The target is a radical SAM protein from Lentisphaerota.

Target sequence: MRIFNTGYSTDFDGPGTRLIYYLKGCNFRCDWCGAPESISPETQILRYPDRTAIAGSNITPEEILEKVLAARDFISGVTFGGGEPTLQYRELAATLELLRKNNIHTAMESNASTPGFLELAVMVDWLFSDLKTLDKNKFCKRVNPDVEYVEIVRANLCFAAEHQSNLVIRIPVIAGLNDEDGAQNQLLDFCRELSALRRNGVLHVQLLRQHHLGNVKYQALGLQCRCENTEPPPRENLERFAEKLNANGIKVSLFG

Starting nanobody, numbered sequentially along the chain: EVQLVESGGGLVQAGGSLRLSCAASGRSVSDFIMGWFRQAPGKERTFVARIPGEGGSTYYADSVKGRFTISRDNAKNTVYLQMNSLKPEDTAIYYCAALDFDGNFLLDLYWGQGTQVTVSS

This is the structural model for those sequences.
């Protein structure tokens, strides 16, 4: 698999302490993306004023298993994220099977937009799936010109809601995209639809406040950050959205 | 690289308390998931407790839960294991360990030399 980074988090990217592999390549061009090195599948050089760094390396499913087993007592499981991990469907599926055979807890973070999503969504123990906007005009402008992805994501999230017991819907709350009442109500209506598909659980939504987009990585790649607003939305907008979700029986976690 | 040196071991009576220290040098303990392990005579090394490098939950083996507390002091670059209500079965060499999550898959595991804890009945 092609990856650009590793990391960890606690109680955020899955239960407990997660070892995180960030896969390289993404089919979206979100203008708020904090990891522009995740978009190209190719190895890239990041040129900072005082150093260079390389983004992109190869790791096999067996190499991942070896490292995970060595770290087993330090972690609760493994999470796959990055760009869009489902673009590397075959090797990711092989990796998930190796981890499962060794009783390692697995999670995935996906934009839910690819054919590979459907199989992988039911292979992991926990699934985080993005819900960005259902407004096709804003999607075209800020996410991807191919607005057919809006309907693909809707269908794939409905599939995940019905078939994955441990689903978290991630809503990145981005100024000017989805932080206003009208956008919140549109997303709420869809979250109610997803909630109705849950067989034995409550829908869980994570609201992720837009962080400040430093342009350091964009500059290091010779790119311009296209984000219309670099400031986070007002925190009260997230709190109001959380109140709407909670009032409809949806479990909400706020971050940022 | 990080170097880990444990201290604070010794002989203690059952029901007593000890605090182990793991002093790190070369790099900050906040860069790692830090852990305590122990090895009883003739046994394999087993997990005791871990603490993440940044905010988050601590985790304990069932045999020590409620009796032992792992903590970190970033200013002193030191990790602690507070051991209360000690039992003879806690007798072991205690090891500090650091797991490095550095980018590009360098999951390096660093060990200290160990400190002996002996709990008398």
């Amino acid at each position: 698999m092609r990856i650009f980074n590793t990391g960890y988090s606690t109680d955020f990217d899955g239960p407990g302490t997660r070892l995180i592999y960030y896969l390289k390549g993404c089919n979206f061009r979100c203008d708020w993306c904090g990891a522009p090195e995740s978009i190209s599948p190719e190895t890239q050089i990041l040129r900072y004023p005082d150093r260079t760094a390389i983004a992109g390396s190869n790791i096999t499913p067996e190499e991942i298993l070896e490292k995970v087993l060595a770290a087993r007592d330090f972690i609760s499981g493994v999470t796959f994220g990055g760009g869009e991990p489902t673009l590397q469907y075959r090797e990711l599926a092989a990796t998930l099977e190796l981890l499962r055979k060794n009783n390692i807890h697995t999670a995935m973070e996906s934009n839910a937009s690819t054919p590979g999503f459907l199989e992988l969504a039911v292979m992991v123990d926990w699934l985080f799936s993005d819900l960005k906007t259902l407004d096709k005009n804003k999607f075209c402008k800020r996410v991807n010109p191919d607005v057919e992805y809006v309907e693909i994501v809707r269908a794939n999230l409905c599939f995940a809601a019905e078939h994955q017991s441990n689903l978290v819907i991630r809503i990145p709350v981005i100024a000017g995209l989805n932080d206003e009442d009208g956008a919140q109500n549109q997303l709420l209506d869809f979250c109610r639809e997803l909630s109705a598909l849950r067989r034995n659980g409550v829908l869980h939504v994570q609201l992720l406040r837009q962080h400040h987009l430093g342009n350091v990585k964009y500059q290091a790649l010779g790119l311009q950050c296209r984000c219309e607003n670099t400031e986070p939305p007002p925190r009260e907008n997230l709190e109001r959205f959380a109140e709407k979700l909670n009032a409809n029986g949806i479990k909400v976690s706020l971050f940022g | 690289e990080v170097q880990l040196v444990e201290s604070g071991g010794g002989l203690v009576q059952a029901g007593g308390s000890l605090r182990l220290s793991c002093a790190a040098s070369g790099r900050s303990v906040s860069d790692f998931i830090m852990g305590w392990f122990r090895q009883a005579p003739g046994k394999e090394r087993t997990f005791v407790a871990r603490i993440p490098g940044e905010g988050g939950s601590t985790y304990y083996a069932d045999s020590v839960k409620g009796r032992f507390t792992i903590s970190r002091d970033n200013a002193k670059n030191t990790v602690y294991l507070q051991m209360n209500s000690l039992k003879p079965e806690d007798t072991a060499i205690y090891y500090c360990a650091a797991l490095d999550f550095d980018g590009n898959f360098l999951l390096d595991l660093y060990w200290g030399q160990g400190t002996q804890v002996t709990v008398s009945s």

All structures and binding outcomes here are computed by a model, and none has been measured experimentally.

## Arg50Trp

What does Arg50Trp do in the binder's CDR2? Predicted binding is much weaker. Arginine hydrogen-bonds to target Ser76 and the backbone of Asp73 and Phe74, while lying against Phe74 and Ile75. Tryptophan probably cannot reproduce that network, and the model finds no reliable placement for the variant. The starting design remains the baseline.

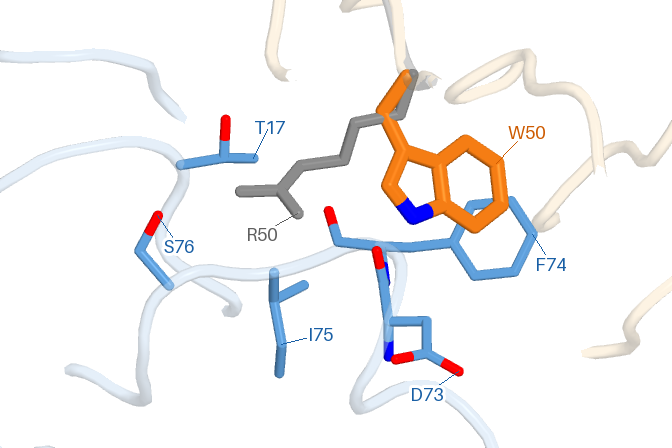
Arg50Trp overlaid on the earlier pose, with the old side chain gray, the new one orange, and target Asp73, Phe74, Ile75 and Ser76 blue. Each close-up shows one of several predicted models, with close polar atoms joined by dashes; a bond that most other predictions lack is treated as absent in the text.

## Phe105Gly and Leu106Asp

How do Phe105Gly and Leu106Asp fare together in CDR3? They are expected to enhance affinity. Phenylalanine rested against target Thr6, Tyr21 and Lys67, whereas glycine makes a backbone hydrogen bond to Thr6. Leucine had no lasting contact, but the negatively charged aspartate forms a salt bridge with target Lys67. Either replacement could contribute, and both enter the baseline.

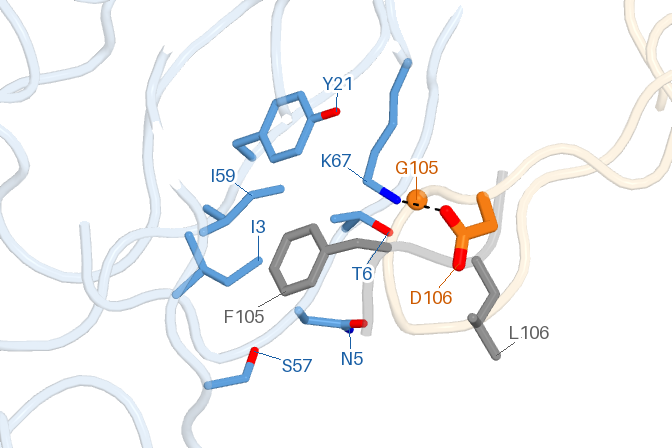
Phe105Gly and Leu106Asp with target Thr6, Tyr21 and Lys67.

## Arg50Thr and Leu99Phe

What follows from Arg50Thr in CDR2 with Leu99Phe in CDR3? This variant is far less likely to bind, by the model, which cannot place it with confidence. Threonine is probably too short to make arginine's hydrogen bonds, and phenylalanine may crowd the spot where leucine meets target Phe74. Their effects cannot be separated.

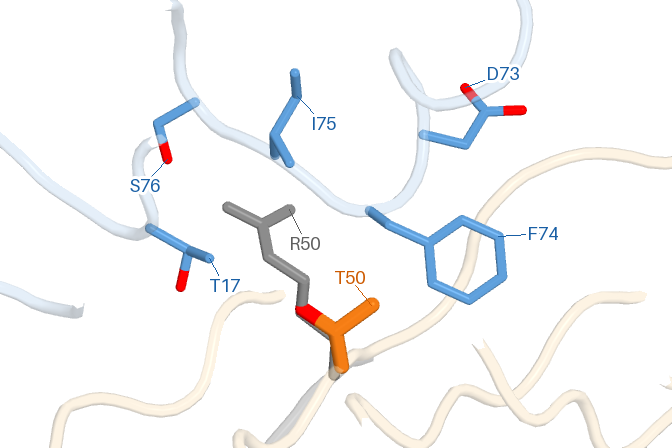
Arg50Thr with target Asp73, Phe74, Ile75 and Ser76.

## Ile33Tyr and Phe101Glu

What if Ile33Tyr in CDR1 accompanies Phe101Glu in CDR3? The nanobody is predicted to bind much more weakly, with no dependable bound structure. In the baseline, isoleucine contacts target Tyr8 and Phe74, and phenylalanine contacts target Leu19 and Ala71. Extra bulk or a negative charge could each disrupt this largely nonpolar patch.

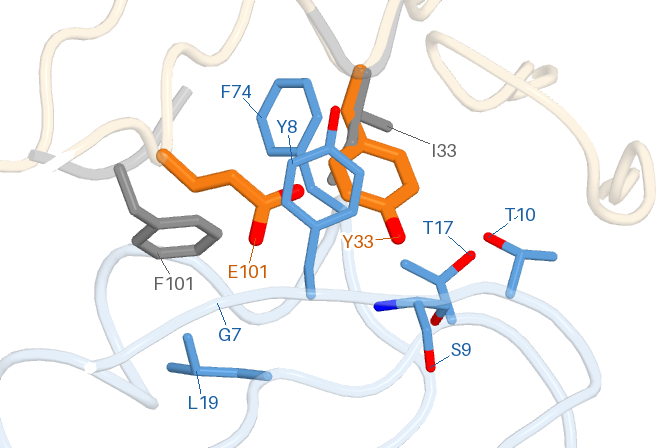
Ile33Tyr and Phe101Glu overlaid on the earlier pose, with target Tyr8, Leu19 and Phe74.

## Gly105Phe

What happens when Gly105Phe restores the original CDR3 residue beside Asp106? Predicted binding is weaker. The backbone hydrogen bond at this position switches from target Thr6 to Lys67. Binder Phe101 and Leu107 lose contact with target Ala71, although binder Leu99 gains it. Glycine stays, and its advantage may lie in letting the loop settle more closely.

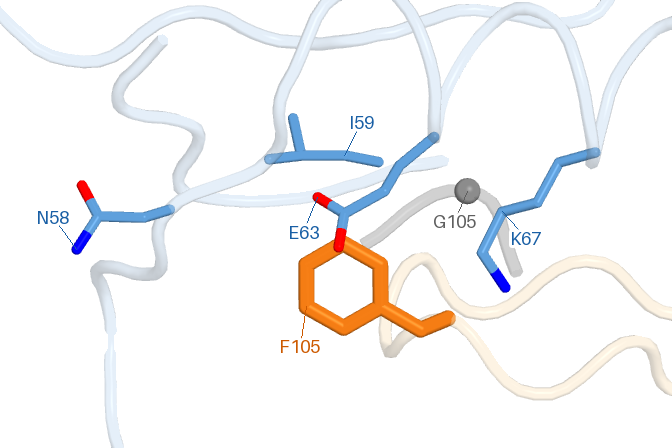
Gly105Phe with the earlier binder overlaid on the new pose, near target Ile59, Glu63 and Lys67.

## Asp31Asn

Does Asp31Asn in CDR1 make a difference? It is expected to enhance affinity greatly. Aspartate only grazed target Tyr8, while asparagine hydrogen-bonds to it through the backbone. Binder Arg50 loses its bond to the backbone of target Asp73. Removing a charge may help CDR1 approach, though these contacts hardly explain so large a gain. Asn31 joins the baseline.

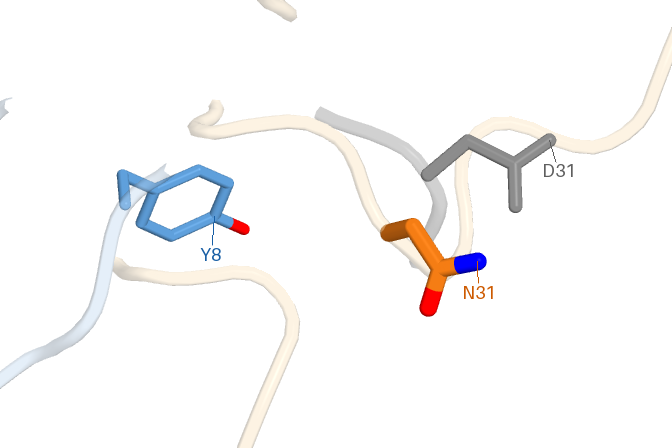
Asp31Asn beside target Tyr8.

## Arg50Phe and Tyr59Gln

How does CDR2 respond to Arg50Phe with Tyr59Gln? By the model, the variant is much less likely to bind, and its position on the target is uncertain. Phenylalanine cannot supply arginine's hydrogen bonds to target Phe74 and Ser76. The tyrosine that bonded to target Asp11 and touched Gly16 is also gone, so either replacement could be responsible.

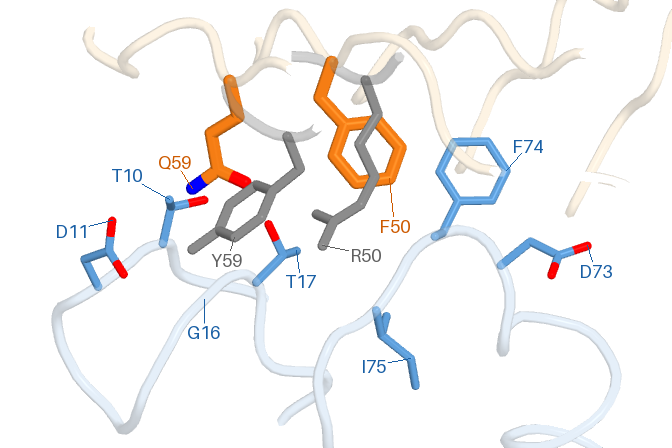
Arg50Phe and Tyr59Gln with target Asp11, Gly16, Phe74 and Ile75.

## Phe32Trp and Asn104Leu

What comes of Phe32Trp in CDR1 plus Asn104Leu in CDR3? Predicted binding is about the same, so neither is kept. Both rings at position 32 merely brush target Tyr8. Asparagine's hydrogen bonds to target Ser57 and Lys67 give way to one from leucine's backbone to that serine. Neighboring CDR3 bonds to target Thr6 also rearrange, perhaps balancing gains and losses.

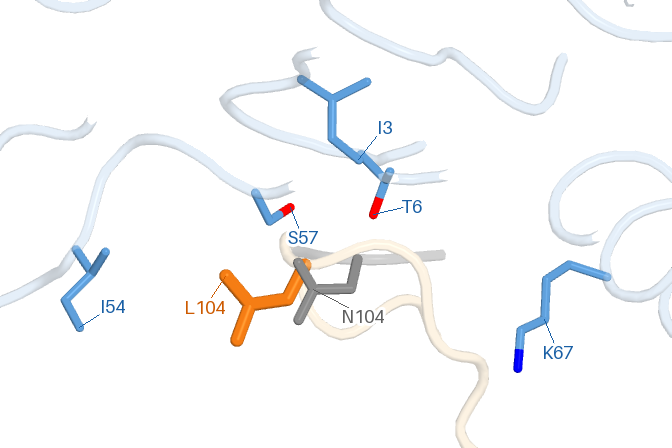
Asn104Leu with target Thr6, Ser57 and Lys67.

## Tyr59Gly

What is the effect of removing a CDR2 side chain with Tyr59Gly? Expected affinity hardly changes. The hydrogen bond to target Asp11 and the contact with Gly16 both disappear, and glycine makes no stable contact of its own. Those interactions therefore seem dispensable, but with no gain the baseline keeps tyrosine.

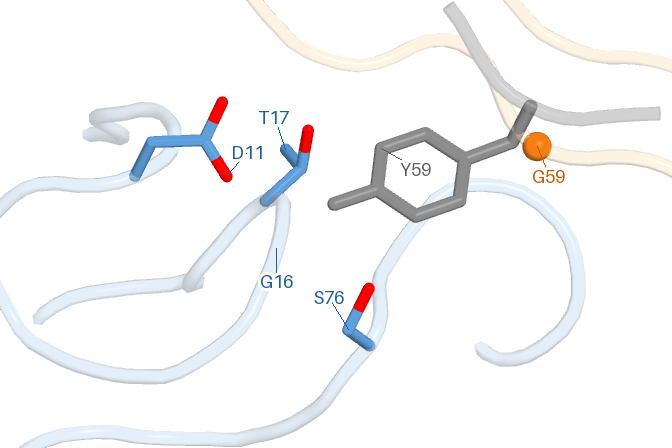
Tyr59Gly with target Asp11 and Gly16.

## Leu109Lys

How does Leu109Lys fare near the end of CDR3? It is expected to reduce affinity sharply. Lysine still lies against target Phe74 and adds a hydrogen bond to the backbone of Ala70, while binder Phe101 loses target Ala71. The cost of partly burying a charge in this nonpolar area probably outweighs the new bond.

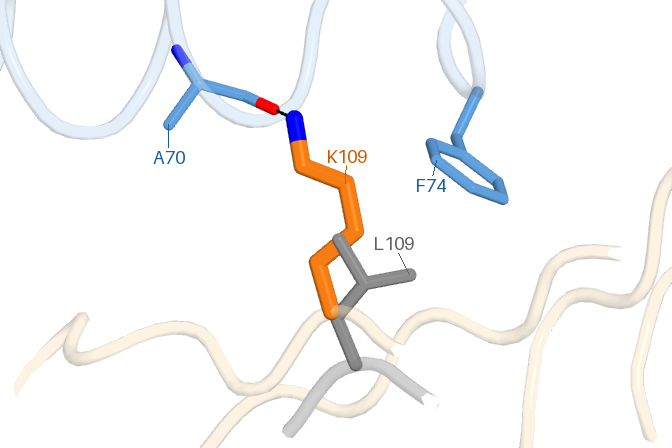
Leu109Lys with target Ala70 and Phe74.

## Ile33Leu and Ser57Gln

What do Ile33Leu in CDR1 and Ser57Gln in CDR2 do together? Predicted binding becomes far weaker. Isoleucine reached both Tyr8 and Phe74 of the target, but leucine, which branches farther from the backbone, reaches only Phe74. Glutamine loses both of serine's hydrogen bonds to target Asp11, and binder Gly103 loses its backbone bond to target Thr6. Either replacement may drive the decline.

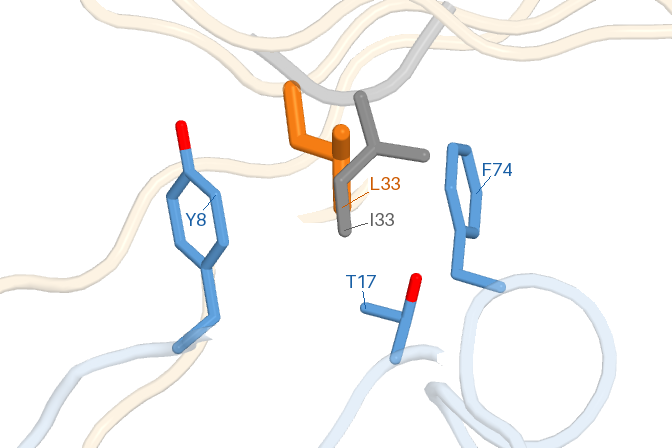
Ile33Leu with target Tyr8, Thr17 and Phe74.

## Gly103Pro

What does Gly103Pro do to CDR3? The variant is predicted to bind more tightly and becomes the baseline. Proline preserves glycine's backbone-to-backbone hydrogen bond with target Thr6 and adds contact with Asn5, although binder Tyr59 loses its bond to target Asp11. The proline ring may also steady the loop in its bound shape.

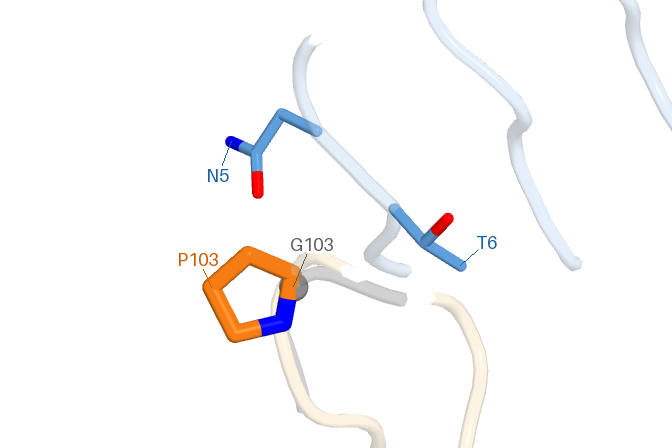
Gly103Pro with target Asn5 and Thr6.

## Phe32Met

Does Phe32Met in CDR1 matter? The nanobody is predicted to bind more weakly. Both side chains only skim target Tyr8, so direct contact does not explain the result. Elsewhere, binder Arg50, Ser57 and Pro103 lose hydrogen bonds to target Thr17, Asp11 and Thr6, respectively. Since tryptophan was tolerated, an aromatic ring here may support the binding loops.

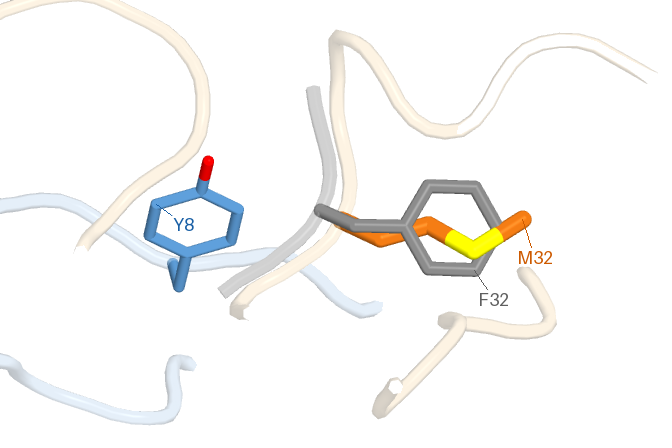
Phe32Met beside target Tyr8.

## Phe101Ile

How does Phe101Ile in CDR3 compare with the baseline? It is expected to reduce affinity. Isoleucine keeps contact with target Tyr8 and Leu19 and adds Thr6 and Gly7, but no longer reaches Ala71. Binder Phe47, Arg50 and Pro103 also lose contacts. The longer aromatic side chain probably bridges the target's strands and helix better.

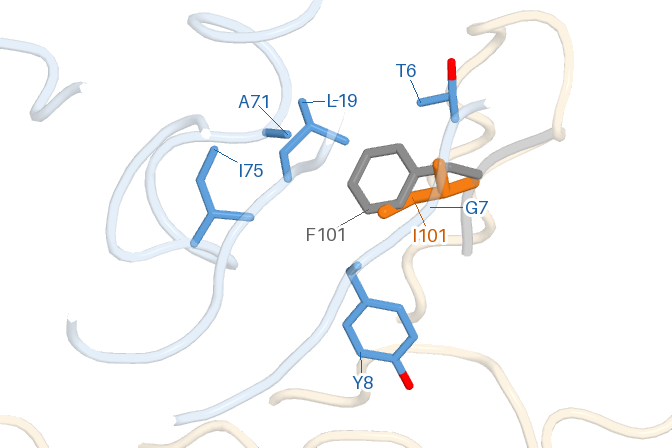
Phe101Ile with target Thr6, Gly7, Tyr8, Leu19 and Ala71.

## Phe32Met and Leu107Ile

What if Phe32Met is paired with Leu107Ile in CDR3? Predicted binding is weaker than the baseline's. Leucine spans target Lys67, Ala70 and Ala71, whereas isoleucine meets only Lys67, and methionine again scarcely reaches target Tyr8. The lost helix contacts may matter, but Phe32Met is unfavorable alone, so the isoleucine's share is unknown.

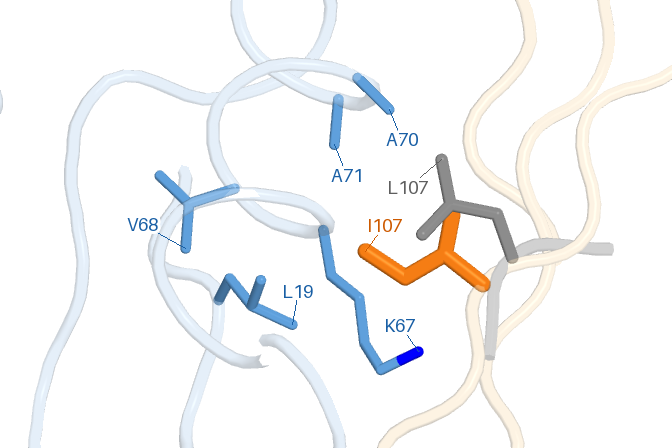
Leu107Ile with target Lys67, Ala70 and Ala71.

## Asn31Phe and Glu54Leu

What results from Asn31Phe in CDR1 with Glu54Leu in CDR2? Modelled affinity stays roughly level, and the baseline stands. Phenylalanine retains the backbone hydrogen bond to target Tyr8, while position 54 remains at the fringe of that residue. This suggests that position 31 benefits more from losing aspartate than from having asparagine in particular.

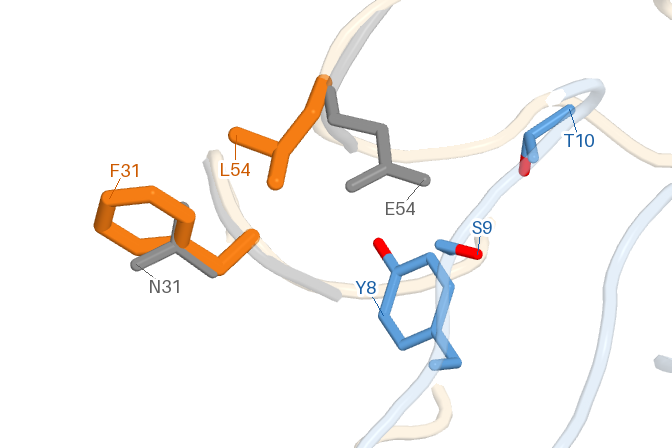
Asn31Phe and Glu54Leu with target Tyr8, Ser9 and Thr10.

## What the predictions favor

The best design carries Asp31Asn, Gly103Pro, Phe105Gly and Leu106Asp. It is predicted to bind much more tightly than the starting nanobody, with a confidently modelled interface.

Final sequence: EVQLVESGGGLVQAGGSLRLSCAASGRSVSNFIMGWFRQAPGKERTFVARIPGEGGSTYYADSVKGRFTISRDNAKNTVYLQMNSLKPEDTAIYYCAALDFDPNGDLDLYWGQGTQVTVSS

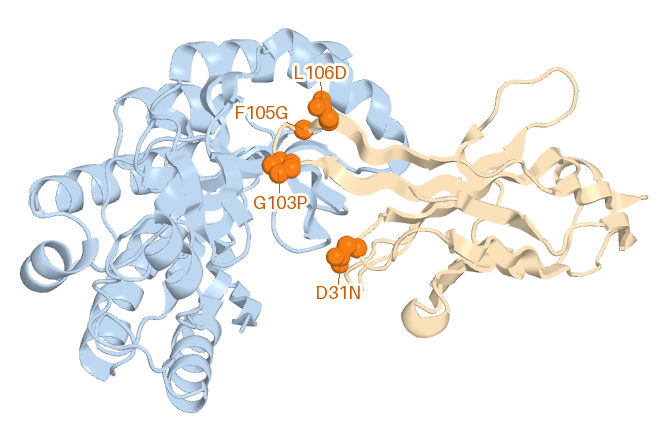
The final complex, with the target pale blue, the binder pale orange and side chains that differ from the start as orange spheres.

The predictions favor a closely fitted nonpolar core. Binder Ile33, Phe37, Ala97, Leu99 and Leu109 surround target Phe74. Binder Phe101 bridges target Tyr8, Leu19 and Ala71, and binder Leu107 lies along the target helix.

Around this core, they favor specific polar contacts. Binder Arg50 bonds to target Thr17, Ser76 and the Phe74 backbone, and every variant lacking it has far weaker predicted binding. Binder Ser57 pairs with target Asp11 and binder Asp106 with target Lys67, though neither is tested alone. Loop shape also appears to count: the model prefers an uncharged residue at binder position 31, an aromatic ring at 32, proline at 103 and glycine at 105. Positions 54, 59 and 104 look more tolerant.

The predictions argue against replacing binder Arg50, putting a charge at 109 or shortening Phe101. Reshaping Ile33 and putting a charge at 101 also look risky, although that evidence comes only from paired replacements.